Editing a nanobody against an HPF/RaiA family protein

The target is an HPF/RaiA family ribosome-associated protein from Noviherbaspirillum, or possibly one domain of it. Its site comprises the exposed edge of the N-terminal strand, the following loop and the helix alongside.

Target sequence: MRIAIHSPSFNLTAALQEHTLERLRLALSHARHRVRRVTVRLRDLNGPRGGIDKQCGIHVAIDGVGDVVVAEKDRDLYAAIARAAERLGRGVTRRIRQKRQRTAPPRF

Starting nanobody: QVQLVESGGGLVQPGGSLRLSCAASGFTLSIYIAAWFRQAPGKEREGVSWLSADDNIETYVDSVKDRFTISRHNANNTVYLQMNMLKPEDTAIYYCAAREKRRRRPPGNTFRYWGQGTQVTVSS

Predicted complex (target, then binder):
Amino acid sequence: MRIAIHSPSFNLTAALQEHTLERLRLALSHARHRVRRVTVRLRDLNGPRGGIDKQCGIHVAIDGVGDVVVAEKDRDLYAAIARAAERLGRGVTRRIRQKRQRTAPPRF
Amino acid sequence: QVQLVESGGGLVQPGGSLRLSCAASGFTLSIYIAAWFRQAPGKEREGVSWLSADDNIETYVDSVKDRFTISRHNANNTVYLQMNMLKPEDTAIYYCAAREKRRRRPPGNTFRYWGQGTQVTVSS
């Protein structure tokens, strides 16, 4: 699994990278062997004005399933990442389940 | 005694390639988080790539994705950084670093073990 982090508005500290990795590891634990690449995009939408302005977008490419894309916003960048990763995990699980249903033989 | 030794730096033209090596002694690198950092003149040291311990998850800063590849060879206790399509902005001292994977409270940007660094210069 390969993760790329794009953070033009934030310095990519070891703490930020570690938080992102841990959230993605938890979210993708059941599909890990199928994940080819993950791209994380971190943005500060409003800058110093504040508000709900930290965005985390995540794009995952999954072998045999295709791509899943999510985004979340929060006042806190770490919270935005956590929520985006959780949404990603549910989306990946749902996409894999749908693929199995379409390709599995009917049960009687 | 724990030691990390980088090698493979040098002078290369833009578009060229280099392979950095980080040989570990005194500990088993495969159970540690390994990373490459770089520091350009007049700039802060920055993370370039990380390799998780047991599951070998690769993380890159976006500016080097698809150009750099981190890998581990457990048999020789070495971590590599393959650098392709090198650009002048990749010019820096490159450092290998390692820390334990199982600590619940990592000290933020602090890696416990560091190499001495190897110079990479990309210039026509």

Numbering is sequential along each chain and follows no antibody scheme. All structures and effects on binding here are computed, and none is measured at the bench.

In the starting model, binder residues E58, Y60 and D62 make backbone hydrogen bonds along the target's first strand, while CDR3 lies near the helix. Each step edits the binder and is compared with the incumbent, the best design so far.

Step 1 is D55->G. This CDR2 aspartate forms salt bridges with target R25 and R32, and also packs against R32 and makes a backbone hydrogen bond to it. The edit is predicted to weaken binding greatly, leaving no reliable pose. Glycine offers the arginines no countercharge and may also loosen the loop.

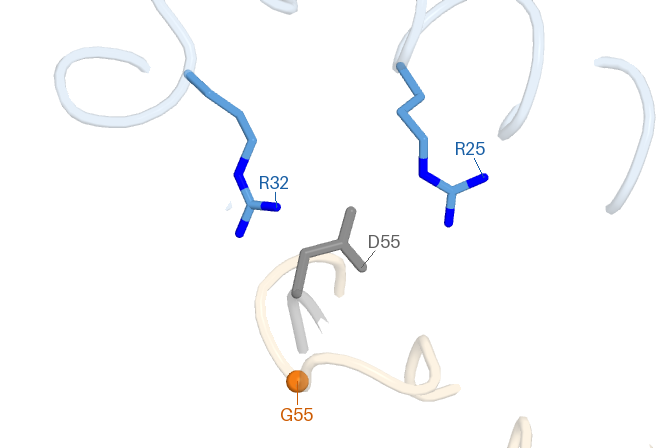
D55->G overlaid on the earlier pose near target R25 and R32, with the old side chain gray, the new one orange and target residues blue. Throughout, dashed lines are the polar contacts of just the one model drawn; a bond that most other predictions lack is treated as absent in the text.

Step 2, I57->F, changes a CDR2 residue nestled against target M1, I3 and L21. Predicted affinity decreases sharply, and the placement becomes uncertain. Phenylalanine is still hydrophobic, so its size or shape is the likely problem.

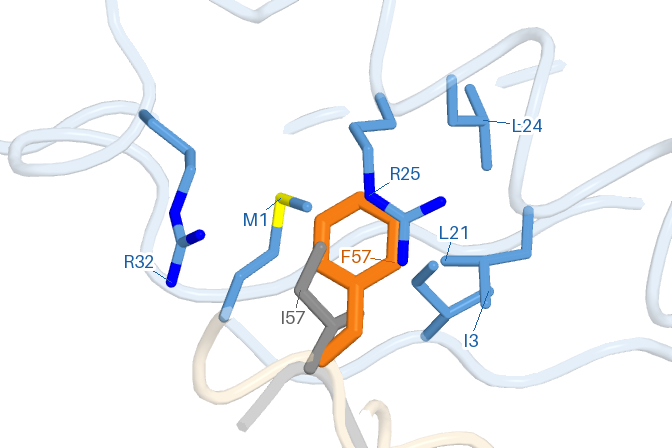
I57->F overlaid on the earlier pose among target M1, I3 and L21.

Step 3 puts a charge against the same three residues with I57->E. It scores far below the incumbent, with no trustworthy model of the complex. A carboxylate is probably costly to bury in this greasy patch, even with arginines nearby.

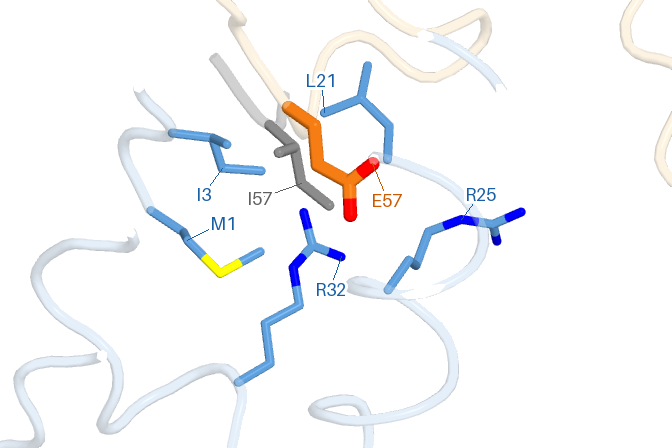
I57->E with target M1, I3, L21, R25 and R32.

Step 4 is W50->S/I57->E/N109->V. Besides I57, it changes the CDR2 tryptophan lying against target L12 and Q17, and a CDR3 asparagine that grazes target A14. The calculation strongly disfavors it and cannot settle on a pose. I57->E does as much alone, so we learn little about the other two.

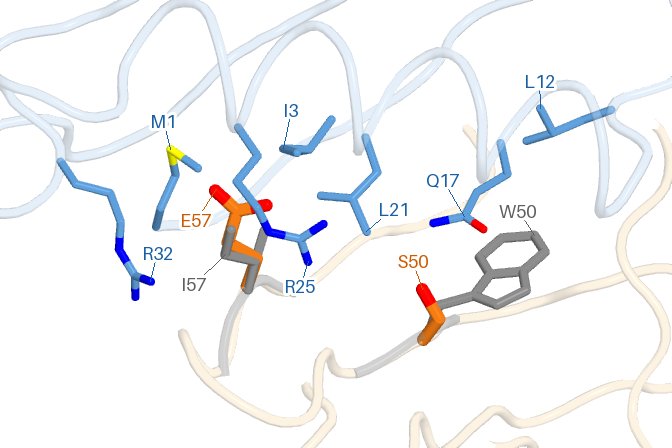
W50->S and I57->E overlaid on the earlier pose near target I3, L12, Q17 and L21.

Step 5 is I57->V/T59->V/G108->Y. I57 sits on the hydrophobic patch, T59 in CDR2 packs against target I3, I5 and Q17 and hydrogen bonds to Q17, and G108 in CDR3 skims target A15. The set is predicted to be very harmful, and the docking is unresolved. A lost methyl, a lost hydroxyl or the added ring could each be responsible.

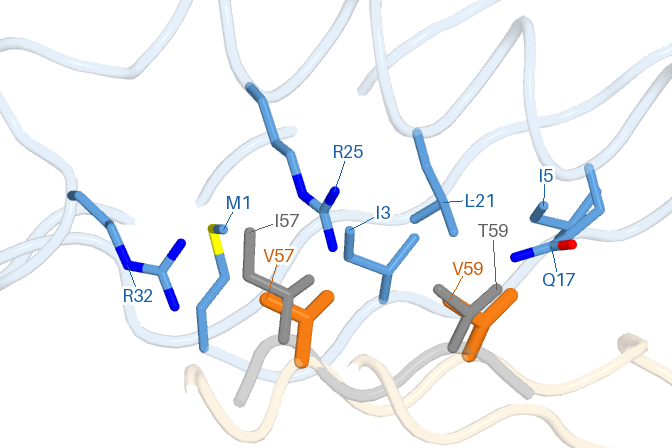
I57->V and T59->V with target M1, I3, I5, Q17 and L21.

Step 6, D55->P/R99->N/P106->Y, changes the partner of the two arginines and two CDR3 residues: R99, which forms a salt bridge with target E18, and P106, which brushes it. Predicted affinity falls steeply, with no dependable pose. Removing charge pairs at two places is a plausible cause, though the edits cannot be separated.

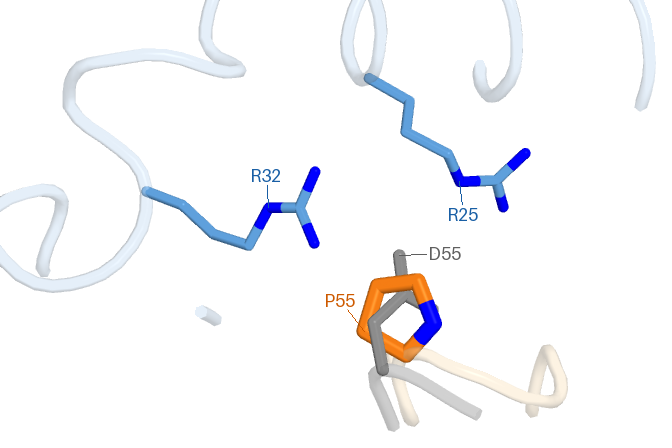
D55->P with target R25 and R32.

Step 7 tries D55->S, again facing target R25 and R32. The calculation ranks it far below the incumbent and cannot place it convincingly. Serine can hydrogen bond, but a short, neutral side chain apparently cannot stand in for the carboxylate.

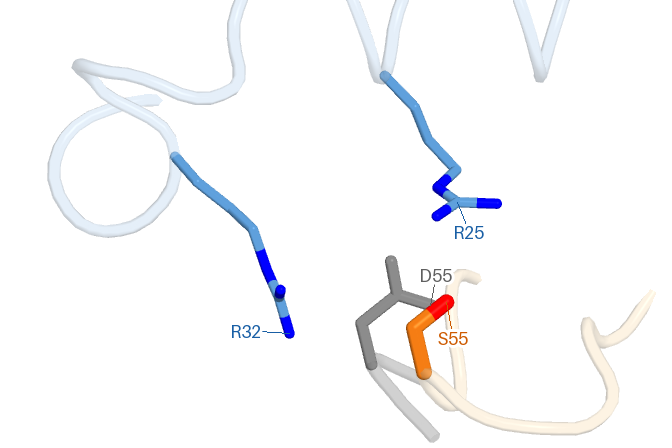
D55->S with target R25 and R32.

Step 8 is S52->P, at a CDR2 serine only lightly touching target L21 and R25. It is predicted to weaken binding severely, and the pose is uncertain. Such faint contacts do not explain this; proline may distort the loop that presents D55 and I57.

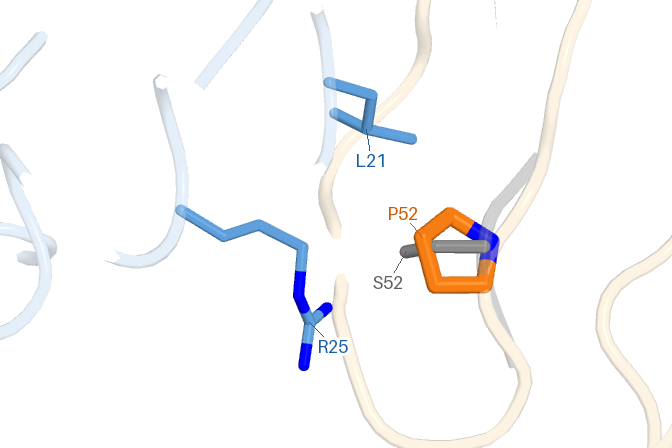
S52->P with target L21 and R25.

Step 9 is S52->L/D55->G/N56->T, changing that serine, the aspartate between the arginines and a CDR2 asparagine at the fringe of target M1. It is heavily disfavored by the calculation, with no credible complex. D55->G alone could account for that, and its companions do not rescue it.

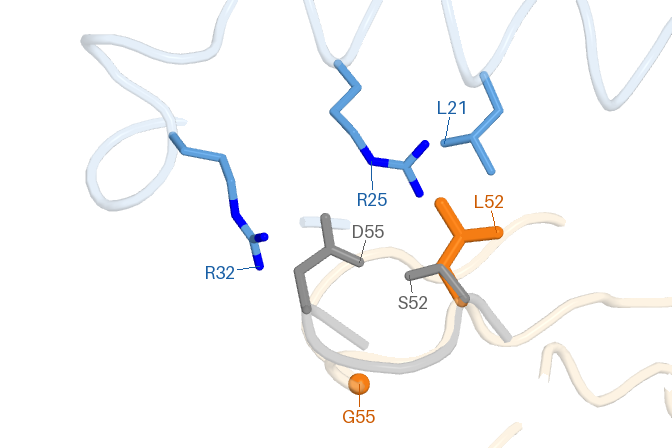
S52->L and D55->G overlaid on the earlier pose near target L21, R25 and R32.

Step 10 is E58->L. This CDR2 glutamate pairs its backbone with target M1 and I3, while its side chain lies against R2 and forms a salt bridge with it. Predicted affinity drops a long way, and no firm pose emerges. Leucine can make the same backbone bonds, which points to the missing charge.

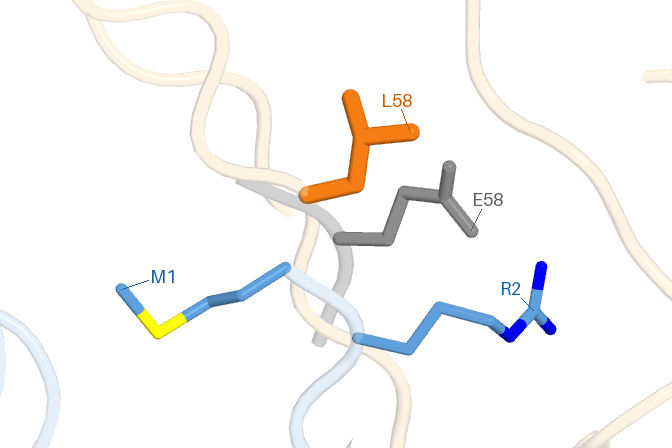
E58->L with target M1 and R2.

Step 11, D55->V, puts a branched hydrophobe opposite target R25 and R32. It is predicted to be very harmful and leaves the docking in doubt. Glycine, serine and valine all lack the negative charge, the simplest explanation for their shared result.

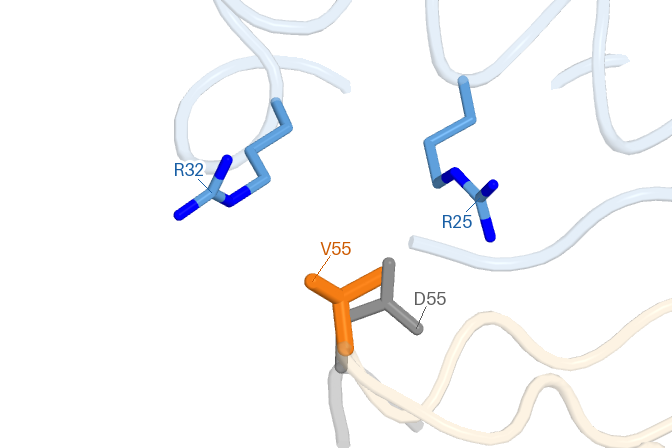
D55->V with target R25 and R32.

Step 12 is D55->W/E58->W/R99->K, changing the binder's salt-bridge partners for target R25 and R32, for R2 and for E18, respectively. It scores far below the incumbent, without a reliable placement. Lysine keeps its position positive, so I suspect the two lost acids, though nothing here isolates them.

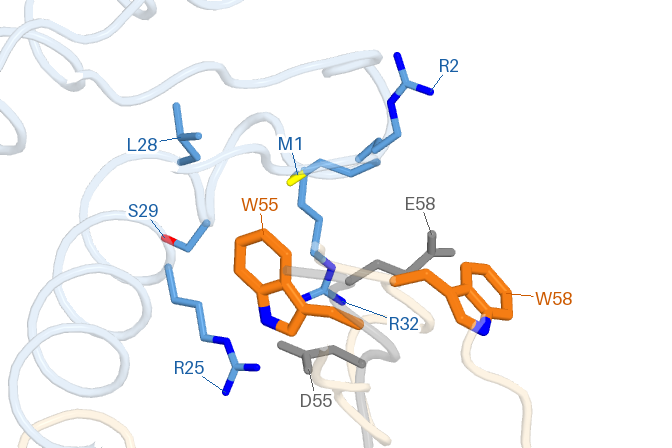
D55->W and E58->W with target M1, R2, R25 and R32.

Step 13 is N109->D, at the CDR3 asparagine that grazes target A14. It is predicted to strengthen binding and becomes the incumbent. The aspartate also only grazes A14, so the contacts do not explain the gain. A negative charge might suit the start of the target helix, or steady the arginine-rich CDR3.

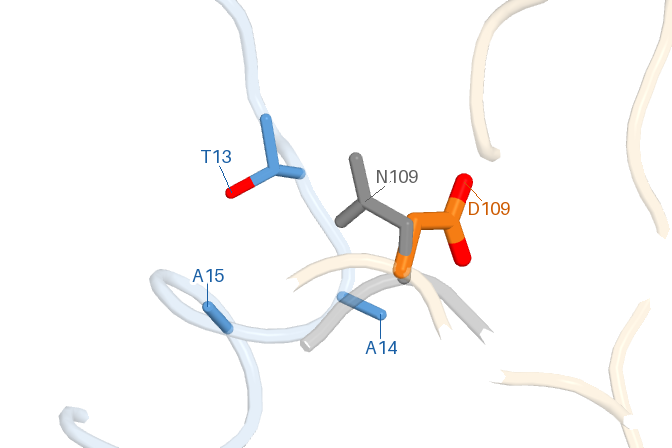
N109->D with target T13, A14 and A15.

Step 14 adds S52->D/D109->E/F111->G to that design. S52 lightly touches target L21 and R25, D109 is at the edge of A14, and F111 in CDR3 rests against A14. Predicted affinity decreases greatly and the pose is unresolved, so the N109->D design stays. Stripping the side chain from position 111 could cost packing, but either new acid might also contribute.

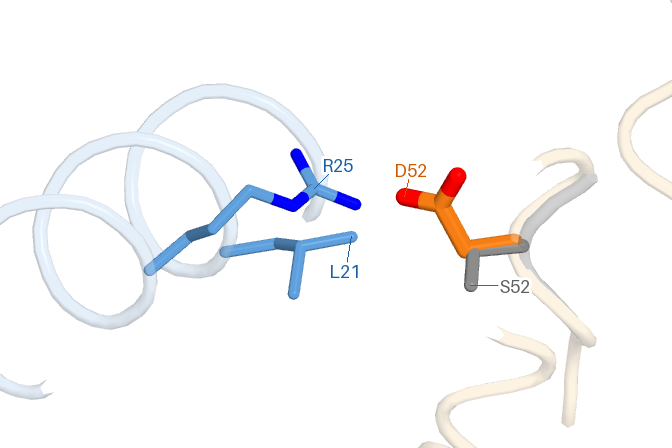
S52->D overlaid on the earlier pose near target L21 and R25.

Step 15 is I33->K/R105->P/F111->L. Neither I33 in CDR1 nor R105 in CDR3 has a steady target contact, while F111 rests against target A14. The set is predicted to strengthen binding greatly, and all three edits join D109 in the new incumbent. Binder K33 now forms a salt bridge with target E18, while R99 loses its own. P105 packs against E18, and L111 keeps the contact with A14. Lysine may be a better-placed partner for E18, and proline may stiffen CDR3, but no edit can be credited alone.

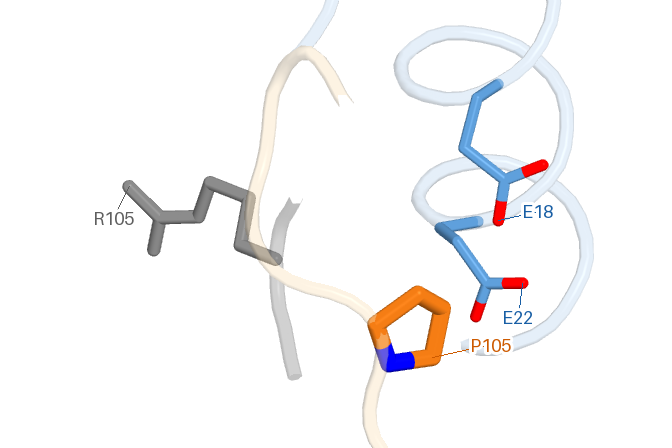
R105->P near target E18 and E22, with the old binder overlaid on the new pose.

Step 16 is the reversion D109->N, where the aspartate now skims target A14 and A15. It scores far below the incumbent, with no convincing pose. Aspartate is thus favored over asparagine in two backgrounds. Their shapes are nearly identical, which implicates charge, although no target salt bridge is seen.

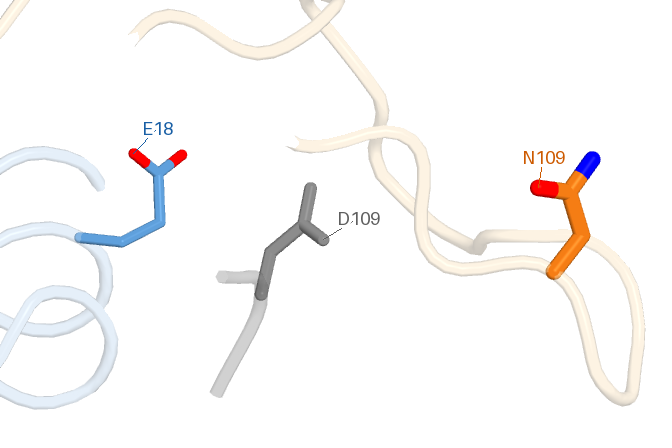
D109->N overlaid on the earlier pose, with target E18.

Step 17 is S52->K/T59->G/R99->L. S52 lies at the margin of target L21 and R25, T59 packs against I3, I5 and Q17 and hydrogen bonds to Q17, and R99 now has no steady target contact. The calculation strongly disfavors the set and cannot dock it reliably. Glycine would forfeit the threonine's contacts and lysine might repel R25, but the causes remain entangled.

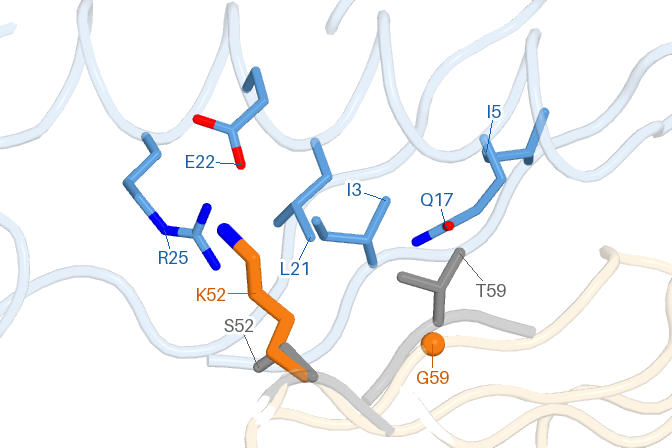
S52->K and T59->G overlaid on the earlier pose near target I3, I5, Q17, L21 and R25.

The best design overall comes from step 15 and carries I33->K/R105->P/N109->D/F111->L. It scores far above the start, and its interface is predicted with confidence.

Final nanobody: QVQLVESGGGLVQPGGSLRLSCAASGFTLSIYKAAWFRQAPGKEREGVSWLSADDNIETYVDSVKDRFTISRHNANNTVYLQMNMLKPEDTAIYYCAAREKRRRPPPGDTLRYWGQGTQVTVSS

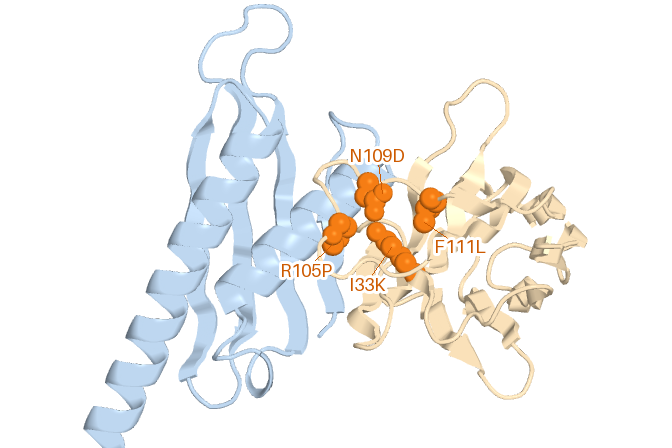
The final complex, with the target pale blue, the binder pale orange and the side chains that differ from the start as orange spheres.

Against this target, the predictions favor a binder that pairs its backbone with the first strand through positions 58, 60 and 62 and supplies acids to the nearby arginines: D55 for target R25 and R32, and E58 for target R2. They favor the aliphatic I57 against target M1, I3 and L21. Binder W50 covers target L12 and Q17, and T59 hydrogen bonds to Q17, though neither was changed alone. The same caution applies to the unedited framework contacts in the final model, where binder F37 meets target A14, E44 and R45 bond to N11, G47 bonds to L12, and D66 pairs with R37.

At the start of the helix, the calculation favors aspartate at binder position 109 and, as a set, K33 and P105 against target E18 with L111 against A14. It argues against neutral residues at 55, leucine at 58, an aromatic ring or an acid at 57, proline at 52 and asparagine at 109. As positions 52 and 109 show, a residue with very little target contact can still matter greatly to predicted binding.